Changing a minibinder against a Hyalangium acetyltransferase

The target is a GCN5-related N-acetyltransferase from Hyalangium.

Target sequence: MAPRTARFSLRKFTSGDVGLYHQLTGNVRVMQFVTGRPFTWEETAEKFERILARSAQHEHEGVYAIHDSGTDEFVGAAALLREPTGRVELGYRILDTHWGRGIATEVAAELLRFGLHVLHAPAVVAYVDAENTASIRVLEKIGMRRVATTSEGGCTEHEYLLG

Starting binder: MSEEEFLERVREALDRIIRSDASLDEKYRRFKLGYRGYEKIAYKIKDPVFRRRLLRILEEYEREVMPILGLSEVR

Co-folded model of the target and the binder:
């Protein structure tokens, strides 16, 4: 059974969904703490192929499109990605037109629960740019703690963990 | 610094993480955080050929790090 929340459905992206994915990757506000600039369409298509390939390797691990269950509106993407150590990484990106609705917290809490209790990860991890205070607040709200920080190439990244 | 020299510095930085005497979990953590930083650098590179070369190095290390760290030794 796939992860889901009270207000949002999560389903894996399919090959026809590249346009939905580009709404996120082509958006400078969404991408500011990911790559620092929006993707071109060609860059989106290349990354999307890797996402589809990764999502096809496991029933529940991969990258999900998030839709509002009541309106069927696309609001973002979520990720559950198994690391070679056995831990599971959670990730989320919410369209800026939907910020301020508690979506990231609601989805991230379910990703954390699903990773620990359905995927049986020994720990769930998340990675965040140190300047992304909104995302840091989400990770802290769902009970994750900072366990590492590094700086490389002029940016500082944190690792958060529960488990 | 030439493109080739820069790319070799990236390889050396990633190799130092792998060769360290840290735990497997700590090596993977350091690798992952370094990977994220270099990926951001790659997307700041304007020359698409140079950018692709850096991204290929990162993909190569990600694909190969699991066996080197012994994380794929499942019985």
């Amino acid at each position: 059974m796939a992860p889901r929340t009270a207000r949002f459905s999560l389903r894996k992206f399919t090959s026809g969904d590249v346009g939905l994915y580009h709404q996120l990757t082509g958006n400078v506000r969404v991408m500011q703490f990911v790559t620092g600039r929006p993707f071109t369409w060609e860059e989106t298509a290349e990354k999307f192929e890797r996402i589809l390939a990764r999502s096809a390797q496991h029933e529940h691990e991969g990258v999900y499109a998030i839709h509002d269950s009541g309106t069927d509106e696309f609001v973002g993407a979520a990720a559950l990605l198994r690391e070679p150590t056995g831990r599971v990484e959670l990730g989320y990106r919410i369209l800026d037109t939907h910020w301020g609705r508690g979506i990231a917290t609601e989805v991230a809490a379910e990703l954390l629960r699903f990773g620990l209790h359905v995927l049986h990860a020994p720990a769930v991890v998340a990675y965040v740019d140190a300047e992304n205070t909104a995302s840091i607040r989400v990770l802290e709200k769902i009970g994750m703690r900072r366990v590492a920080t590094t700086s490389e190439g002029g940016c500082t990244e944190h690792e958060y963990l529960l488990g | 610094m030439s493109e080739e020299e820069f790319l070799e510095r990236v390889r050396e930085a990633l190799d130092r993480i792998i060769r360290s005497d840290a735990s497997l979990d700590e090596k993977y953590r350091r690798f992952k955080l370094g990977y994220r930083g270099y990926e951001k650098i790659a997307y700041k590179i304007k020359d698409p050929v140079f950018r692709r070369r850096l991204l290929r190095i990162l993909e190569e290390y990600e694909r190969e790090v699991m066996p080197i760290l012994g994380l794929s030794e499942v019985r």

Every structure and every shift in binding described here is computed, not measured.

1. What happens to binding with p.Arg29Tyr + p.Lys32Gly + p.Lys40Ala? In the starting binder, our first parent, all three residues form salt bridges: Arg29 with target Glu159, Lys32 with target Glu89, and Lys40 with target Asp129 and Glu157. Predicted binding drops sharply, and the mutant cannot be placed reliably on the target. Removing three positive charges from an acidic contact surface is the likely cause.

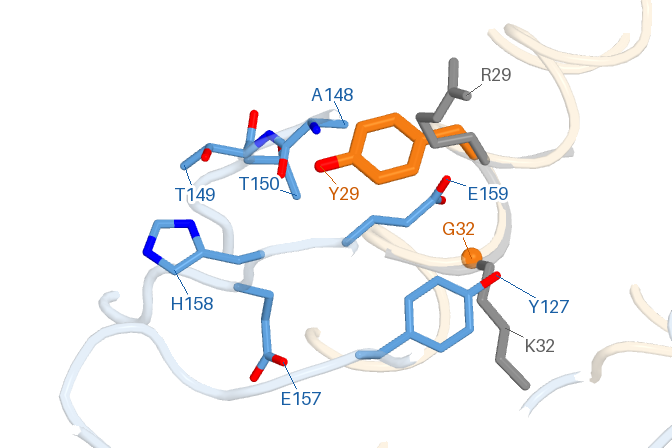
Changes p.Arg29Tyr + p.Lys32Gly overlaid on the parent's pose near target Tyr127, Glu157 and Glu159, with old side chains gray, new ones orange and target residues blue. The close-ups each come from a single predicted structure, whose polar contacts are dashed; the discussion ignores those that don't recur across predictions.

2. Is there any penalty for p.Lys44Asn + p.Arg75Phe, which replaces two residues with no stable hold on the target? None; the prediction is a bonus, and this mutant becomes the parent. The binder shifts, and its Asn44 hydrogen-bonds to the backbone of target Thr35. Its Phe75 settles against target strand residues including Val63, Ala77, Ala79 and Tyr92, with a backbone hydrogen bond to target Arg93. This largely nonpolar patch plausibly suits a ring better than a charge, though either change may contribute.

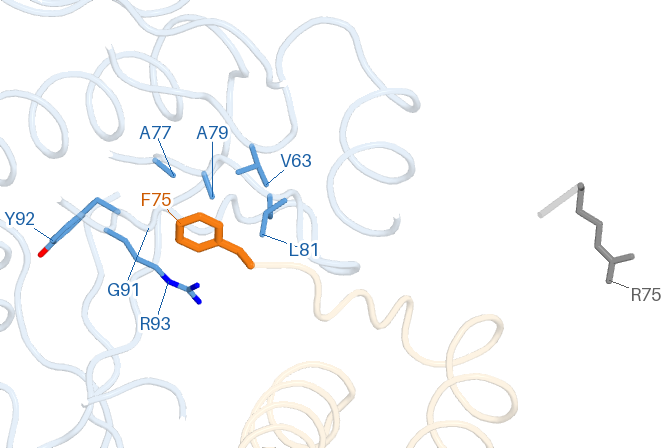
Change p.Arg75Phe among target Val63, Ala77, Ala79 and Tyr92, with the old binder overlaid on the new pose.

3. Does p.Gly37Ala + p.Leu71Val leave binding unchanged? Binder Gly37 grazes target Gly153 and Cys155, while Leu71 now has no lasting contact. No, predicted binding goes up, and both changes are kept. Binder Ala37 rests against those two loop residues and Val71 stays free, suggesting that the added methyl fills a small gap. Alanine may also steady the binder's second helix.

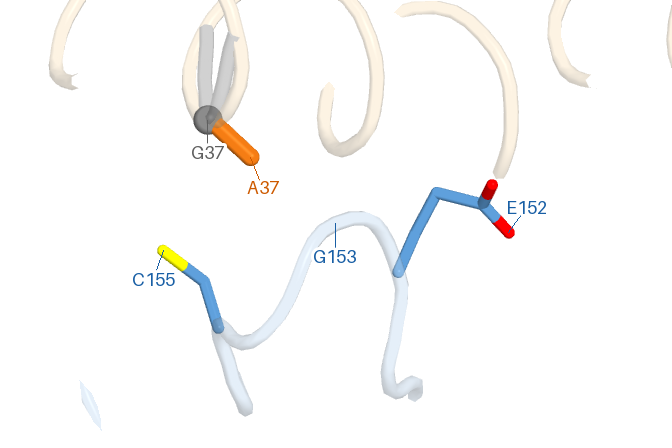
Change p.Gly37Ala beside target Glu152, Gly153 and Cys155.

4. What is the consequence of p.Glu62Tyr + p.Phe75Val? Binder Glu62, on the third helix, pairs with target Arg50, and Phe75 covers the strand patch. Modelled binding is reduced. Neither replacement holds a contact, and the binder's tail lets go of target Arg50 and Ile51. Tyrosine lacks the charge for the salt bridge, and valine is probably too small for the patch.

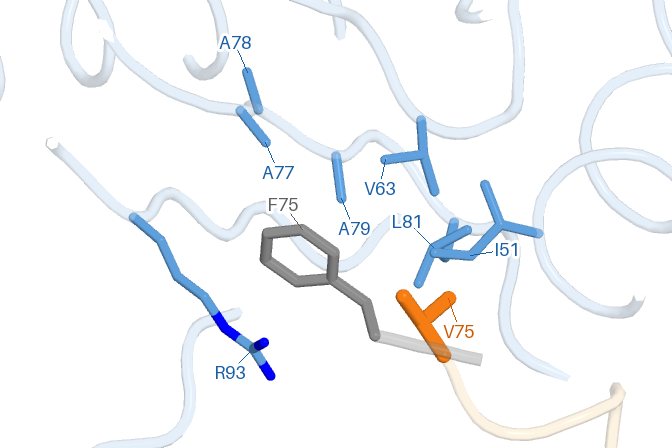
Change p.Phe75Val with target Val63, Ala77, Ala79 and Arg93.

5. Is the p.Tyr35Phe + p.Arg36Met + p.Val74Ile mutant a weaker or stronger partner? Binder Tyr35 brushes target Arg50, Arg36 pairs with target Glu157, and Val74 nestles among target Arg50, Ile51, Arg54 and Leu81. Weaker, the prediction says. Binder Phe35 has no stable contact, Met36 only skims target Glu157, and Ile74 just reaches target Lys47. The lost salt bridge and looser tail could both matter.

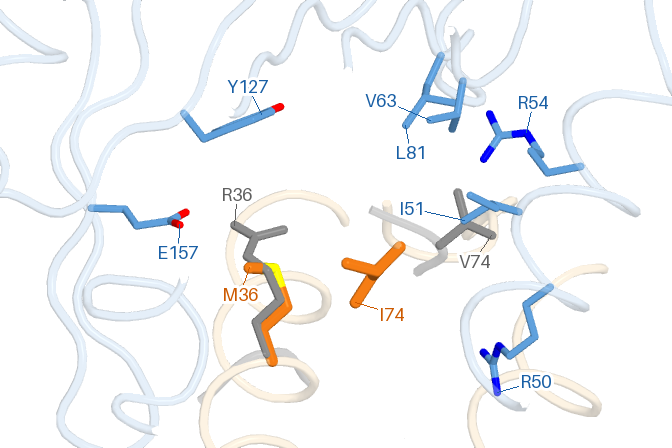
Changes p.Val74Ile + p.Arg36Met with target Arg50, Ile51, Arg54, Leu81 and Glu157.

6. In which direction does p.Leu33Phe + p.Phe75Tyr push binding? Binder Leu33 lies against target Thr150, Ser151, Glu152, Cys155 and Glu157, and Phe75 sits on the strand patch. Steeply downward, as computed. Binder Phe33 keeps most of leucine's contacts, but Tyr75 leaves the patch. Its hydroxyl may be hard to bury there, although the extra bulk at position 33 could share the blame.

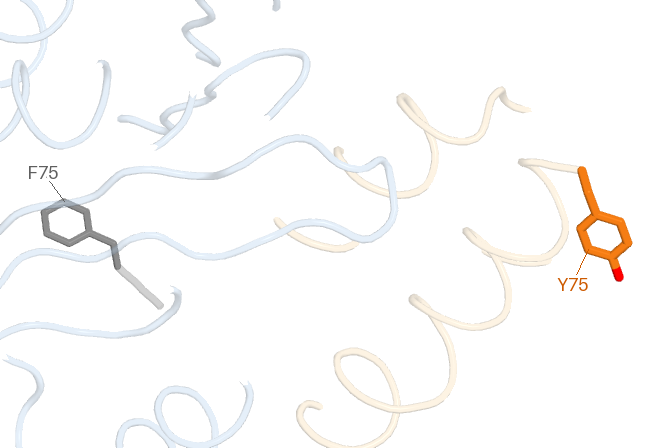
Change p.Phe75Tyr, with the old binder overlaid on the new pose and no target residue near enough to draw.

7. What happens if p.Asp25Glu + p.Tyr43Pro is introduced? Binder Asp25 grazes target Thr85, while Tyr43 lies against target Thr35, Arg37, Phe39 and Glu43, with a backbone hydrogen bond to that arginine. Predicted binding decreases greatly, and no trustworthy pose emerges. Proline removes the ring and probably distorts the helix, making it the likelier culprit.

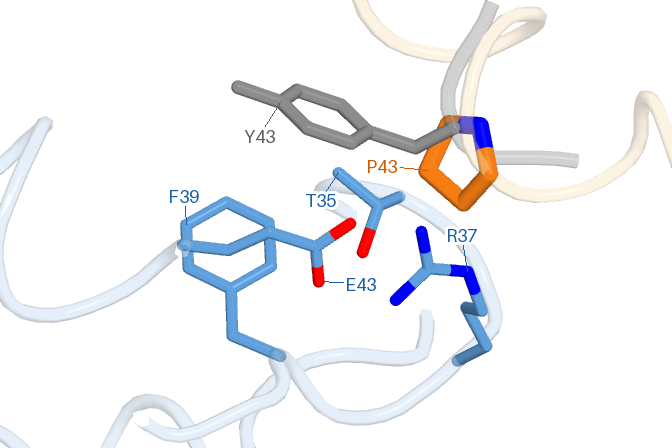
Change p.Tyr43Pro overlaid on the parent's pose beside target Thr35, Arg37, Phe39 and Glu43.

8. Any penalty from p.Ala37Gly + p.Asn44Arg + p.Phe75Arg? Binder Ala37 touches target Gly153 and Cys155, Asn44 bonds to target Thr35, and Phe75 occupies the strand patch. Yes, a penalty is predicted. The binder moves, Gly37 and Arg44 make only glancing contacts, and Arg75 finds no partner. Lost nonpolar packing seems a likely reason.

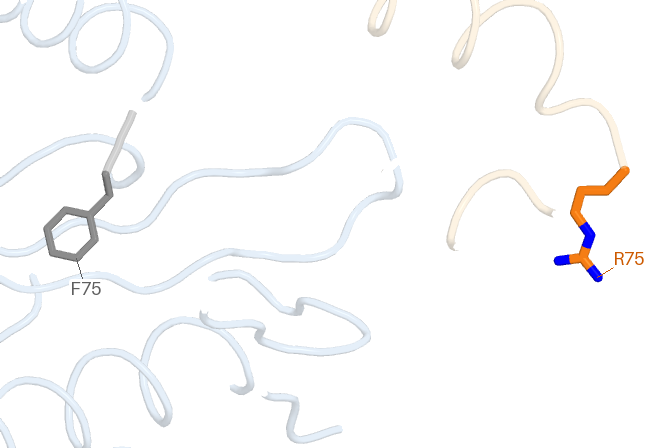
Change p.Phe75Arg, with the old binder overlaid on the new pose and no target residue within drawing range.

9. Does p.Ala37Gly + p.Phe75Arg leave binding unchanged? It replaces the same residues on the target's Gly153 loop and strand patch but spares binder Asn44. No, computed binding goes down. The pose shifts again, binder Arg75 is unattached, and the tail loses target Arg50 and Ile51. Keeping Asn44 is apparently not enough to offset these two changes.

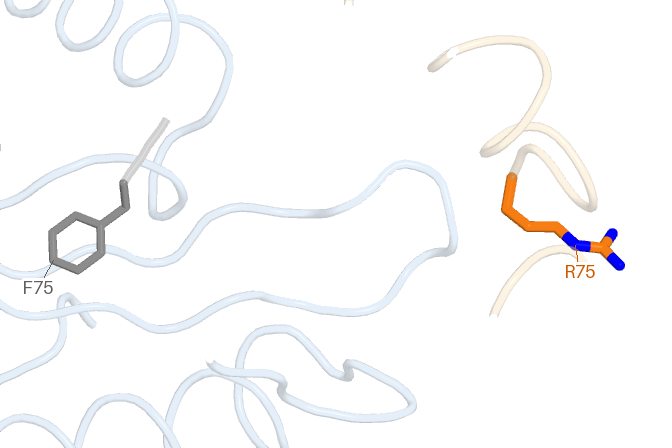
Change p.Phe75Arg in the double mutant, with the old binder overlaid on the new pose and no target residue close enough to show.

10. How does p.Tyr28Arg + p.Lys40Glu affect binding? Binder Tyr28 leans on target Glu83 and Pro84, and Lys40 now rests on target Thr35. Predicted binding is much reduced. Binder Arg28 reaches target Tyr127 and Glu159 but comes close to the target's positive Arg87. Binder Glu40 still touches target Thr35, while Lys32 loses its bridge to target Glu89. Repulsion and disrupted contacts may outweigh the new bonds.

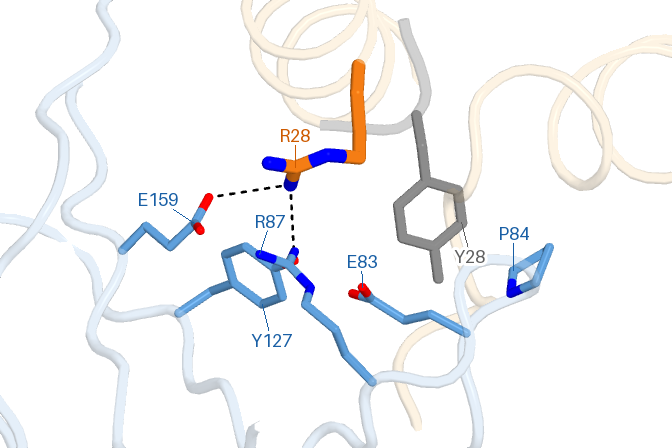
Change p.Tyr28Arg with target Glu83, Pro84, Arg87, Tyr127 and Glu159.

11. Does p.Tyr43Phe + p.Asn44Arg make a weaker or stronger partner? Binder Tyr43 lies along the target loop from Thr35 to Phe39, and Asn44 bonds to that loop's backbone. Far weaker, by prediction. Binder Phe43 keeps tyrosine's contacts, but Arg44 loses the hydrogen bond and the tail slips off target Arg50. These contacts do not fully explain the size of the drop, since mutant 8 also carries Arg44 and suffers less.

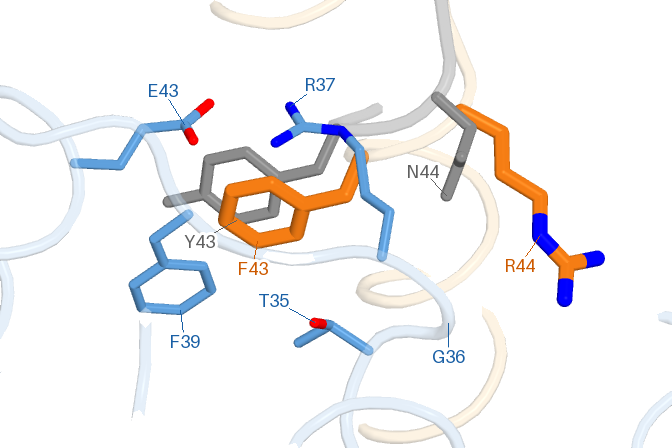
Changes p.Tyr43Phe + p.Asn44Arg beside target Thr35, Gly36, Arg37 and Phe39.

12. Which way does p.Gly34Gln + p.Lys40Glu + p.Glu73Arg move binding? Binder Gly34 skims target Glu152, Lys40 touches target Thr35, and Glu73 has a backbone hydrogen bond with target Arg50. Far downward in the prediction, with no dependable pose. Crowding at position 34 or either charge reversal could be responsible.

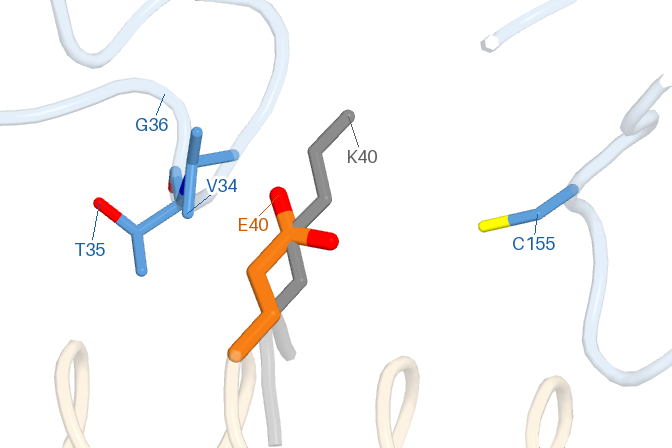
Change p.Lys40Glu near target Val34, Thr35, Gly36 and Cys155.

13. What becomes of binding with p.Ile17Leu + p.Arg36Gln + p.Tyr38Ile? Binder Ile17, on the first helix, touches target Glu152, Arg36 bridges to target Glu157, and Tyr38 covers target Gly153. It is predicted to fall a long way. Binder Leu17 and Gln36 barely reach the old partners, and Ile38 loses contact. The grip on this target loop and its adjoining strand seems to loosen at several points together.

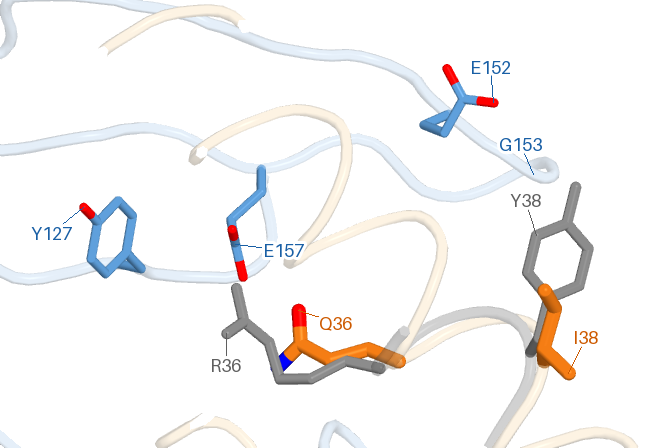
Changes p.Arg36Gln + p.Tyr38Ile with target Tyr127, Glu152, Gly153 and Glu157.

14. Is there a cost to p.Tyr28Glu + p.Glu39Ile + p.Tyr43Arg? Binder Tyr28 rests on target Glu83 and Pro84, Glu39 pairs with target Lys47, and Tyr43 lies along the target's Arg37 loop. Yes, a heavy predicted cost, and the pose becomes uncertain. Two rings and a salt bridge are gone, and the new charges may be repelled by target Glu83 and Arg37.

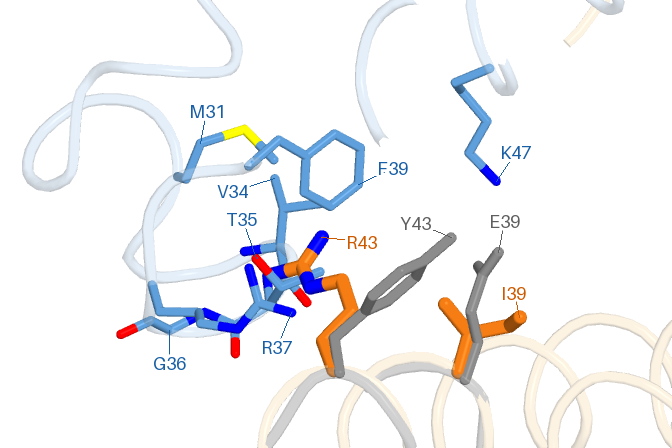
Changes p.Tyr43Arg + p.Glu39Ile overlaid on the parent's pose near target Thr35, Arg37, Phe39 and Lys47.

15. Does binding stay the same with p.Ala37Gly + p.Asn44His + p.Arg52Asp? Binder Ala37 sits against target Gly153 and Cys155, Asn44 bonds to target Thr35, and Arg52 brushes target Glu46. No, modelled binding declines. Binder His44 keeps the hydrogen bond and adds contact with target Arg37, but Gly37 hardly touches the target and Asp52 has no partner. The missing methyl, or an acid near target Glu46, may explain it.

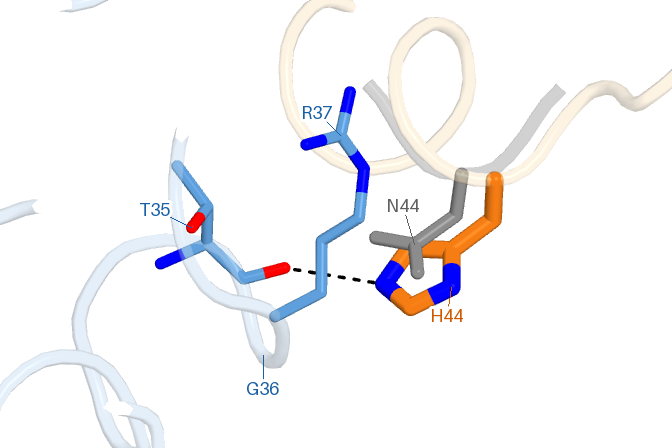
Change p.Asn44His beside target Thr35, Gly36 and Arg37.

16. What is the net effect of p.Leu33Val + p.Lys40Arg + p.Tyr61Lys? Binder Leu33 lies on the target segment from Thr150 to Glu157, Lys40 touches target Thr35, and Tyr61 has no stable contact. Predicted binding is enhanced, and all three changes are kept. Binder Val33 retains target Thr150, Glu152 and Glu157, Arg40 adds a hydrogen bond to the backbone of target Gln32, and Lys61 stays free. Binder Arg30 also gains contact with target Glu152. The new bond and smaller side chain may both help, but neither is tested alone.

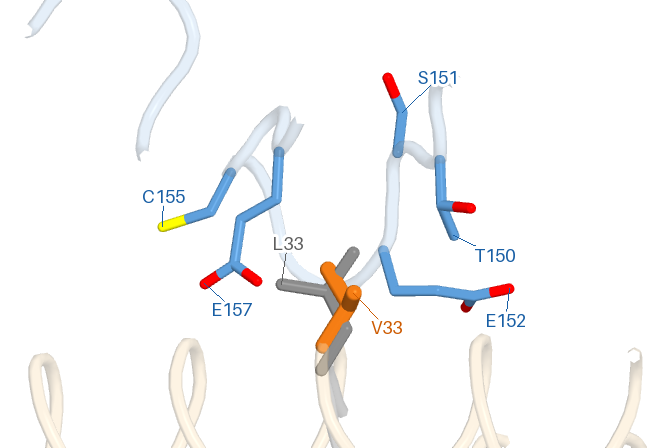
Change p.Leu33Val against target Thr150, Glu152, Cys155 and Glu157.

Mutant 16 is the best design overall, predicted to bind far better than the start. It carries p.Leu33Val + p.Gly37Ala + p.Lys40Arg + p.Lys44Asn + p.Tyr61Lys + p.Leu71Val + p.Arg75Phe.

Final binder: MSEEEFLERVREALDRIIRSDASLDEKYRRFKVGYRAYERIAYNIKDPVFRRRLLRILEEKEREVMPILGVSEVF

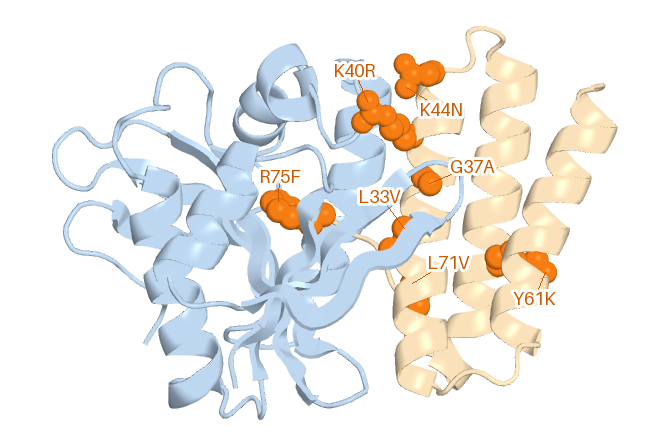
The final complex, with the target pale blue, the binder pale orange and side chains that differ from the start as orange spheres.

The predictions favor a second helix that meets this target's acids with positive charges: binder Arg29, Arg30, Lys32 and Arg36 pair with target Glu159, Glu152, Glu89 and Glu157, respectively. Elsewhere, binder Arg52 meets target Glu46, while binder Glu39 and Glu62 answer target Lys47 and Arg50.

Along the second helix, they also favor compact nonpolar residues at 33 and 37, tyrosines at 28, 38 and 43, and side chains that can bond to the target's backbone, here Arg40 and Asn44. In the tail, they favor Val74 followed by Phe75 on the strand patch, where valine, tyrosine and arginine all fail to hold contact.

Because every mutant combines changes, the warnings are inferences. The predictions argue against stripping the salt bridges, placing an acid at binder position 40, returning to glycine at 37, putting arginine at 44, or replacing Tyr43 or Phe75.